# Minibinder variants against a probable nicotinate-nucleotide adenylyltransferase from Borreliaceae

Target sequence: MRIAILGGTYNPVHIGHIFLAKEIEYLLNIDRVIFIPTCNPAHKLIDENVSVSNRIDMLKLALENEDKMFIDDCDIINGGITYTVDTISCVKKKYKNDKLFLIIGDDLFQNFDSWKDPQSIVSSVELVVAHRIYKERLKSSFKHIYIDNKIIPISSSEIRNRIVNGLPVSYLLPFGVLKYIKDNNLYVKKVNV

Starting binder: MTIEERLEILKVMIGKMSIEIVEDYVEANKEFLSQPENKKKLYKFLEGAKSEYVKERVKEIVS

Predicted structure:
Amino acid sequence: MRIAILGGTYNPVHIGHIFLAKEIEYLLNIDRVIFIPTCNPAHKLIDENVSVSNRIDMLKLALENEDKMFIDDCDIINGGITYTVDTISCVKKKYKNDKLFLIIGDDLFQNFDSWKDPQSIVSSVELVVAHRIYKERLKSSFKHIYIDNKIIPISSSEIRNRIVNGLPVSYLLPFGVLKYIKDNNLYVKKVNV
Amino acid sequence: MTIEERLEILKVMIGKMSIEIVEDYVEANKEFLSQPENKKKLYKFLEGAKSEYVKERVKEIVS
């Protein structure tokens, strides 16, 4: 199989994430898109209002009717101190005979040479760069391909800010995600509001 | 938490988190990272990071 790996915080998952996953599926003839929620390794230094479990639940709701989209827990197993090269190794054990495509935004790609073991990454998977903030293609000495995806200018950070301020978000979220956010009182001002 | 632990966290974040999240982490740790002994170790870490973008952003925050 041809399998795409799409890392992200998904805090919350939004229509931009689903849009990109469908673009990847089409442009690369992908059999499965695997969403890998990433744990912020600094989580023990911050007071998180929204847990990893909450982010996974929202992702499940977003993917409920997507028969080619799946969730993987390889990044979150060790409390979030997991390098991407180690996450890839974990995923490869599950898909030994499959072709793996690591999808990263150009915002991450611009720093790829500072990642842990970048040459090991590009030797293990096909590195695929999606446009997020740049129209032009960045140059790199590491083996990669670009996709000509459209850019949806939405961020989870903007969505979180809108929710905190009671601003409209329903059209930015997959079905069921807004209800989950409301039912679980997520992304609210802390007690001092 | 030691400077070494904070730098390991930073290296993990560079490889999977948006630059905004990395900047928020550095800002939240600014007082600790700006101490002379810790800042020296931070700058040595940043020399090992080949991205000029990461170097410039982090140095700006702790300067």

All structures and outcomes here are computed predictions, judged at the binding interface rather than measured.

## 1. Binder positions 50 and 53

Aspartate in place of Lys50, with asparagine in place of Tyr53, is predicted to be detrimental to binding. In the parent (the best design so far), loop residue Lys50 lies against target Asp113, and Tyr53 against target Gln110. The mutant has no reliable pose, perhaps because it sets acid beside acid and gives up an aromatic contact. The parent stays.

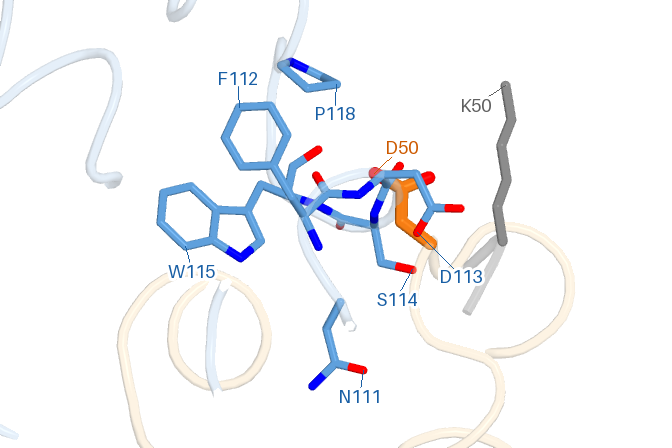
Aspartate in place of Lys50 near target Asp113 and Ser114, overlaid on the parent's pose, with the old side chain gray, the new one orange and target residues blue. Throughout, dashed lines are the polar contacts of just the one model drawn; the text counts only contacts that most of the models share.

## 2. Binder positions 13, 49 and 54

With tyrosine in place of both Met13 and Ala49, and glutamine in place of Val54, predicted binding improves. Tyr49 reaches target Asn111 and Ser114, where alanine only grazed the serine. Gln54 turns a nonpolar contact with Asn111 into a hydrogen bond, a natural pairing of amides. Tyr13 makes only light contacts where methionine rested on target Pro41.

The pose also shifts: binder Met17 gains target Ile36, Thr84 and Leu102, while binder Ile9 and Lys11 lose contacts. No swap can be credited alone, and all three carry forward.

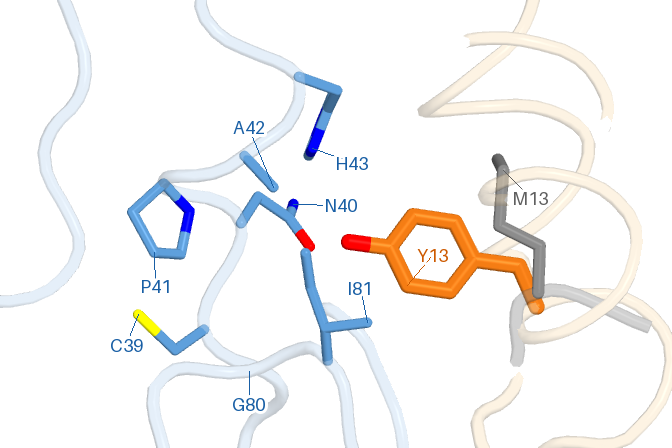
Tyrosine in place of Met13 near target Asn40, Pro41, His43 and Ile81.

## 3. Binder positions 1 and 29

Predicted affinity falls sharply with tyrosine in place of Met1 and isoleucine in place of Asn29. In the parent, Met1 lies against target Leu45 and helical Asn29 brushes it. Such modest contacts do not explain why the mutant finds no dependable pose. Both swaps are dropped.

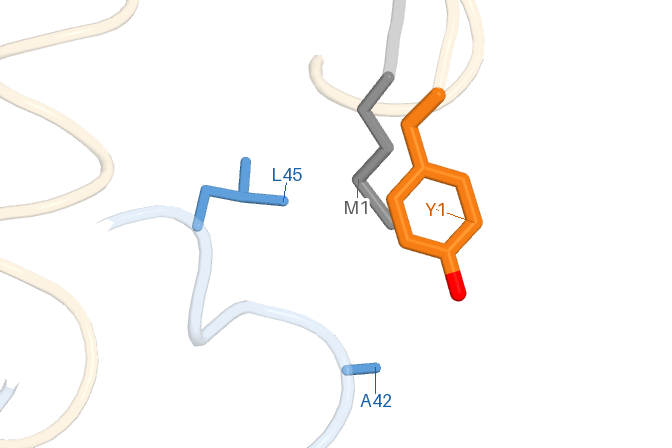
Tyrosine in place of Met1 near target Ala42 and Leu45, overlaid on the parent's pose.

## 4. Binder positions 15, 16 and 18

If tyrosine goes in place of both Gly15 and Lys16, and tryptophan in place of Ser18, the parent is expected to be much the better binder. Gly15's backbone hydrogen-bonds to target Thr84, Lys16 forms a salt bridge with target Asp75, and Ser18 hydrogen-bonds to target Thr38. The mutant cannot be placed with confidence. Large rings probably crowd this close-fitting turn, besides removing its positive charge. The parent remains.

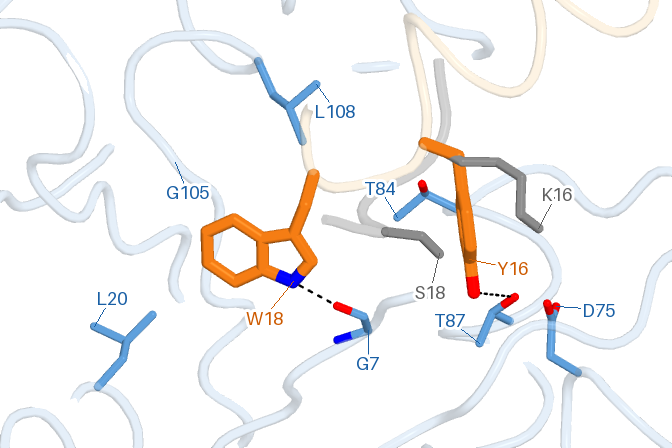
Tyrosine in place of Lys16 and tryptophan in place of Ser18, with target Gly7, Asp75, Thr84 and Leu108.

## 5. Binder positions 1, 16 and 27

Carrying leucine in place of Met1, arginine in place of Lys16 and aspartate in place of Glu27, the binder is predicted to bind about like the parent. Arg16 keeps the salt bridge to target Asp75 and adds target Tyr83 and Thr87, while Asp27 keeps the bridge to target Arg160. Leu1 loses target Leu45, and binder positions 49 and 50 lose some contact. Preserving the charges may be why the swaps are tolerated, but none is kept.

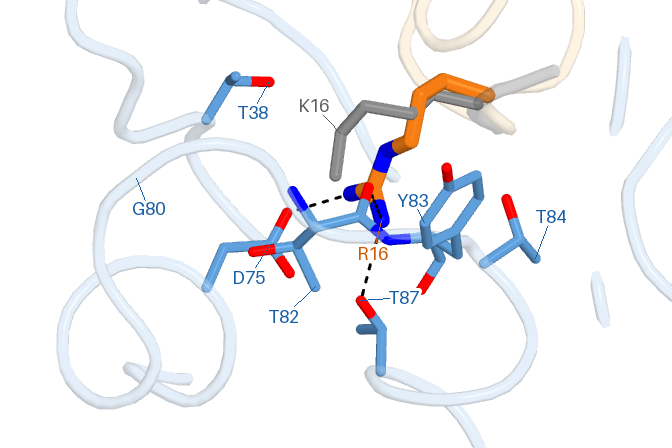
Arginine in place of Lys16 beside target Asp75, Thr82, Tyr83 and Thr87.

## 6. Binder positions 12 and 27

Alanine in place of Val12, with asparagine in place of Glu27, is heavily detrimental to predicted binding. Val12, on the first helix, covers target Ile81 and Tyr83, which alanine may be too short to do. Neutral asparagine cannot reproduce the salt bridge to target Arg160. Either loss could explain the lack of a credible pose, and the parent stands.

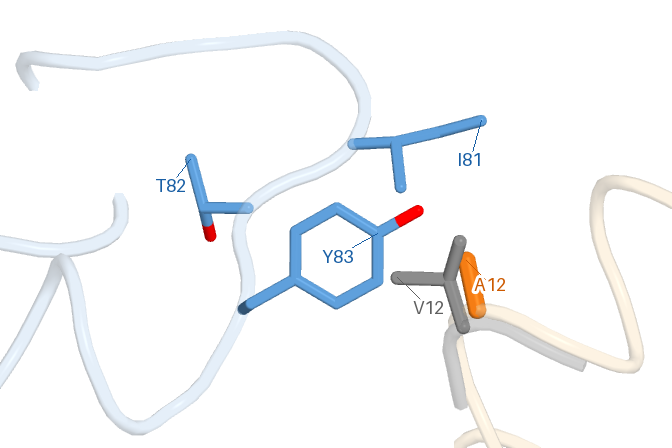
Alanine in place of Val12 beside target Ile81, Thr82 and Tyr83.

## 7. Binder positions 20, 28 and 51

Methionine in place of Glu20, leucine in place of Ala28 and asparagine in place of Ser51 are together predicted to be very harmful. Glu20 hydrogen-bonds to the backbone of target Ser156, which methionine is poorly equipped to do. Small Ser51 bonds to target Asp107, Gln110 and Asn111, possibly leaving little room for more, while Ala28 merely skims target Ile46. No trustworthy pose emerges, and the swaps are discarded.

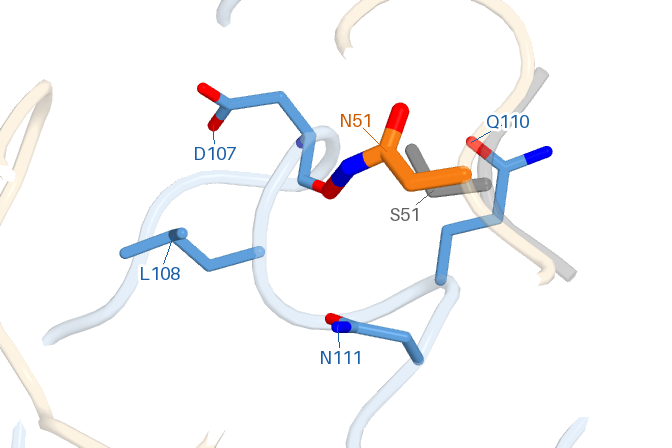
Asparagine in place of Ser51 among target Asp107, Leu108, Gln110 and Asn111.

## 8. Binder positions 17, 27 and 50

Were the binder to take isoleucine in place of Met17, lysine in place of Glu27 and arginine in place of Lys50, the predicted result would be a large loss of binding. Met17 nestles among target Ile5, Ile36, Leu102 and Trp115, where a branched side chain may fit badly. Lys27 would bring like charge toward target Arg160, although Arg50 retains the charge that pairs with target Asp113. With the mutant's pose uncertain, the cause is unresolved. The parent is retained.

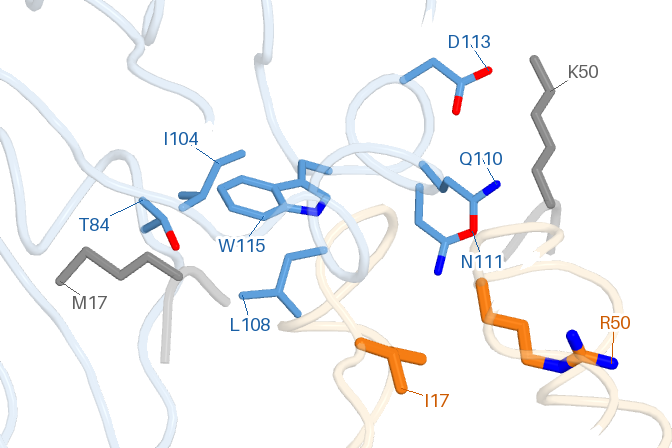
Isoleucine in place of Met17 and arginine in place of Lys50, overlaid on the parent's pose, with target Thr84, Asp113 and Trp115.

## 9. Binder positions 6 and 9

Predicted affinity increases with lysine in place of Arg6 and leucine in place of Ile9, both on the first helix. Lys6 gives up arginine's contact with target Leu45, and position 9 moves from target Ala42 to Ile81. Leucine may profit from this larger nonpolar partner and generally suits helices, but the contacts do not clearly account for the gain. This mutant becomes the parent.

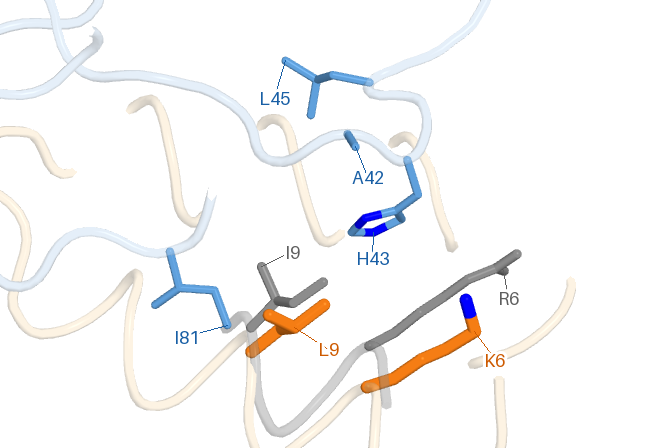
Leucine in place of Ile9 and lysine in place of Arg6, with target Ala42, Leu45 and Ile81.

## 10. Binder positions 24, 49 and 54

With glutamate in place of Asp24, valine in place of Tyr49 and phenylalanine in place of Gln54, the parent is expected to bind far better than the mutant. Glu24 retains the charge that pairs with target Arg160. Valine, however, lacks tyrosine's reach toward target Asn111 and Ser114, and phenylalanine cannot supply glutamine's hydrogen bonds to target Asp107 and Asn111. These losses may be why no convincing pose appears. Nothing carries forward.

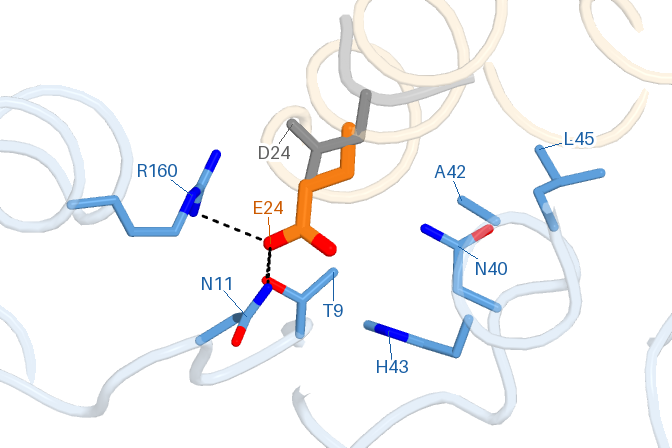
Glutamate in place of Asp24 near target Asn40, His43 and Arg160.

## 11. Binder positions 6 and 18

Carrying tyrosine in place of Lys6 and aspartate in place of Ser18, the binder is predicted to bind far worse than the parent. Position 6 has no lasting target contact before or after. Asp18 stays against target Gly8 and adds hydrogen bonds to target Thr9, while binder Glu20 loses its bond to that threonine. This exchange does not explain so large a drop. The parent stays.

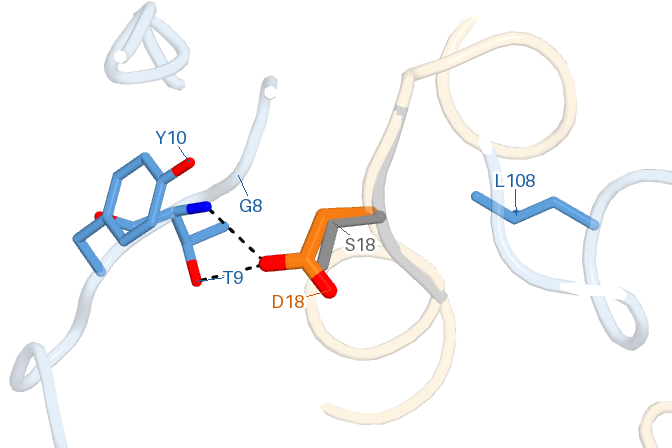
Aspartate in place of Ser18 beside target Gly8, Thr9 and Tyr10.

## 12. Binder positions 6 and 28

For predicted binding, tyrosine in place of Lys6 with asparagine in place of Ala28 is strongly detrimental. Tyr6 again has no stable partner, and Asn28, like alanine, only grazes the target around Leu45 and Ile46. Binder Tyr53 loses target Asp107, while binder Glu20 and Ile21 gain contacts. Suspicion falls on Tyr6, shared with the previous mutant, though the contacts reveal no mechanism. Neither swap is kept.

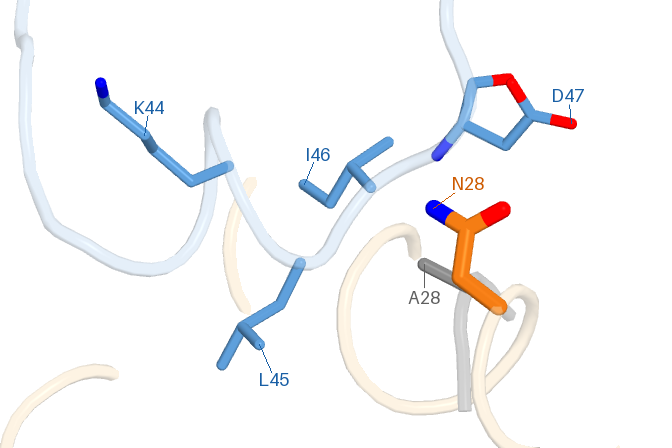
Asparagine in place of Ala28 near target Lys44, Leu45, Ile46 and Asp47.

## 13. Binder positions 18, 20 and 53

Glycine in place of both Ser18 and Tyr53, with methionine in place of Glu20, is predicted to damage binding severely. The glycines remove side chains that touch target Gly8, Asp107 and Ile133, and may loosen the binder's backbone. Methionine forfeits glutamate's hydrogen bonds to target Thr9 and Ser156. The mutant settles into no reliable pose, and the parent remains.

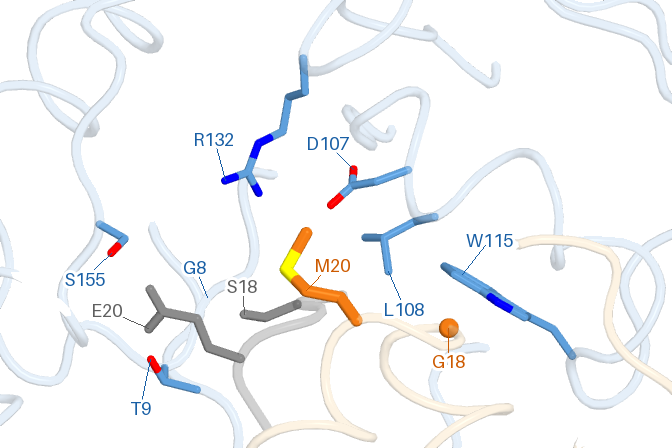
Methionine in place of Glu20 and glycine in place of Ser18, overlaid on the parent's pose, with target Gly8, Thr9 and Ser155.

## 14. Binder positions 17, 50 and 51

Taking on phenylalanine in place of Met17, tyrosine in place of Lys50 and glutamate in place of Ser51 is expected to cost much of the binding. A rigid ring may not follow methionine into the space beside target Ile36 and Leu102. Tyr50 cannot form the salt bridge to target Asp113, and Glu51 puts bulk and charge where serine bonds to target Gln110. The pose becomes indeterminate, and all three are dropped.

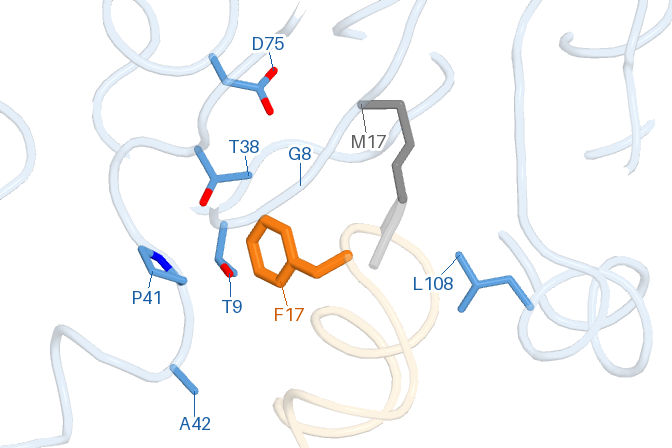
Phenylalanine in place of Met17, with target Gly8, Thr9, Thr38 and Pro41.

## 15. Binder positions 18, 19 and 28

Following aspartate in place of Ser18, methionine in place of Ile19 and asparagine in place of Ala28, predicted affinity rises. Asp18 hydrogen-bonds to target Thr9, including its backbone, a good match for a carboxylate. Binder Glu20 gives up Thr9 and gains a salt bridge to target Arg160. Asn28 now rests against target His43, while Met19, like isoleucine, only brushes target Asp107 and Leu108.

Asp18 and Asn28 each fared badly alongside Tyr6, which strengthens the case against that tyrosine, although Met19 is also new here. All three swaps enter the parent.

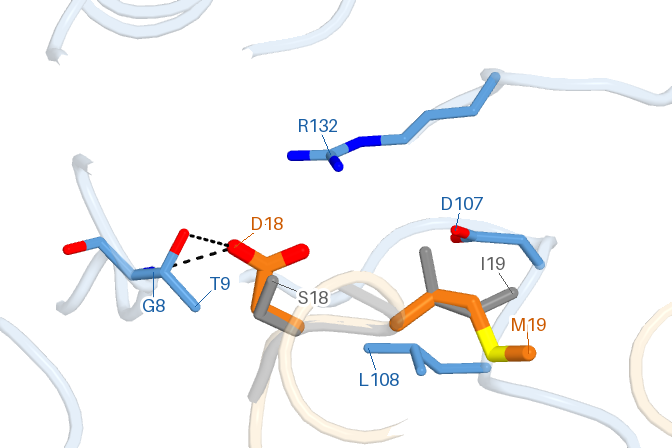
Aspartate in place of Ser18 and methionine in place of Ile19, with target Gly8, Thr9, Asp107 and Leu108.

## 16. Binder positions 24, 28 and 50

If asparagine goes in place of Asp24, serine in place of Asn28 and aspartate in place of Lys50, the parent is predicted to be the stronger binder by far. Asn24 loses the salt bridge to target Arg160, and Ser28 leaves target His43. Asp50 keeps the backbone bond to target Asn111 but confronts target Asp113 with like charge. Binder Glu20 also slips from target Ser156. Poorer charge pairing is a likely cause, and the parent stands.

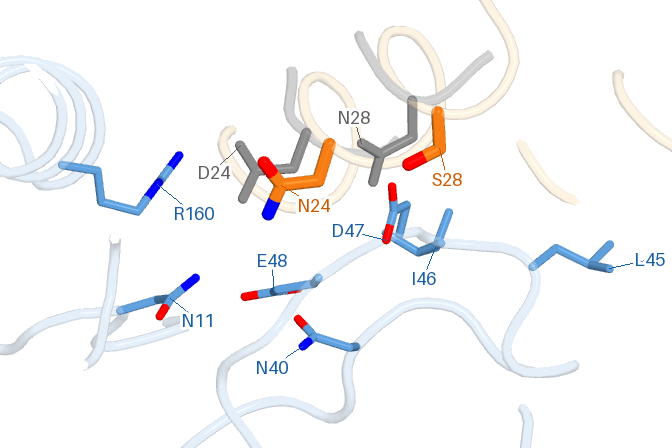
Asparagine in place of Asp24 and serine in place of Asn28, with target Asn40, Leu45, Asp47 and Arg160.

## 17. Binder positions 13, 16 and 18

Carrying glutamate in place of Tyr13, tryptophan in place of Lys16 and phenylalanine in place of Asp18, the binder is expected to bind much worse than the parent. Tyr13's ring has come to rest on target Pro41, a poor partner for a carboxylate. The new aromatics cannot replace the salt bridge to target Asp75 or the side-chain hydrogen bonding to target Thr9, and probably crowd the loop. No dependable pose results, and the parent is kept.

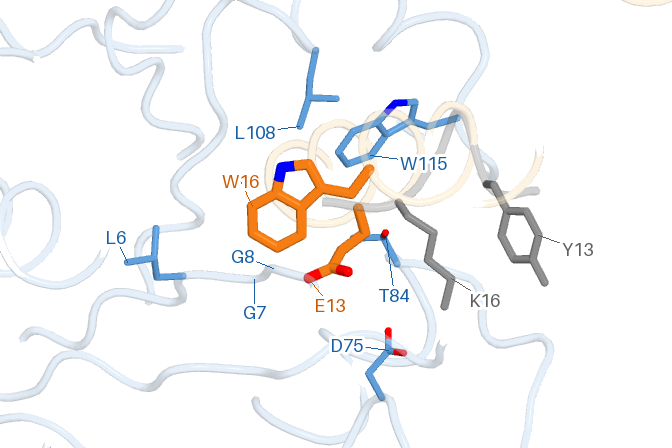
Tryptophan in place of Lys16 and glutamate in place of Tyr13, overlaid on the parent's pose, with target Asp75, Thr84 and Trp115.

## What the predictions favor

The best design is mutant 15, which inherits the swaps of mutants 2 and 9. Its interface is modelled with confidence, and it is predicted to bind far better than the starting binder.

Final binder: MTIEEKLELLKVYIGKMDMEIVEDYVENNKEFLSQPENKKKLYKFLEGYKSEYQKERVKEIVS

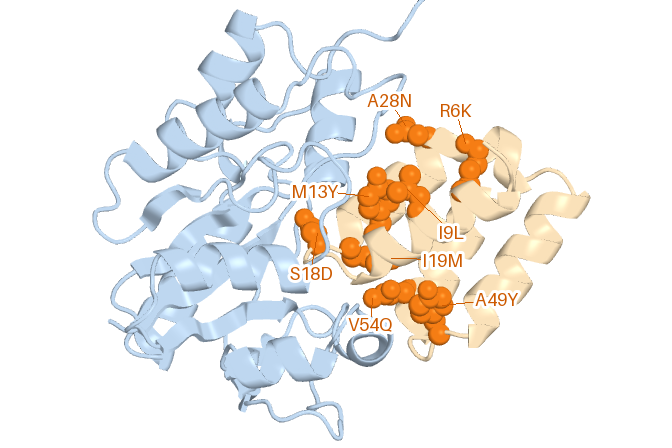
The final complex, with the target pale blue, the binder pale orange and side chains that differ from the start as orange spheres.

Since no swap appears alone, these preferences are inferences. The predictions favor a close-fitting turn after the binder's first helix. There, the backbones of Ile14 and Gly15 bond to target Trp115 and Thr84, lysine or arginine at 16 meets target Asp75, flexible Met17 reaches target Leu102, and Asp18 bonds to target Thr9. Nearby, binder Leu9, Val12 and Tyr13 supply nonpolar cover for target Ile81, Tyr83 and Pro41.

On the second helix, they favor acids at 20 and 24 facing target Arg160, with Glu20 also bonding to the backbone of target Ser156 and Ser157. Binder position 27 is best left acidic, though it makes no firm contact in the final model. Farther along the binder, they favor tyrosines at 49 and 53, Lys50 opposite target Asp113, and small Ser51 and hydrogen-bonding Gln54 at target Asn111.

They disfavor aromatic bulk at binder positions 15 to 18, removal or reversal of the paired charges, trimming of Val12, Tyr49 or Tyr53, and, for reasons the contacts leave unclear, tyrosine at position 6.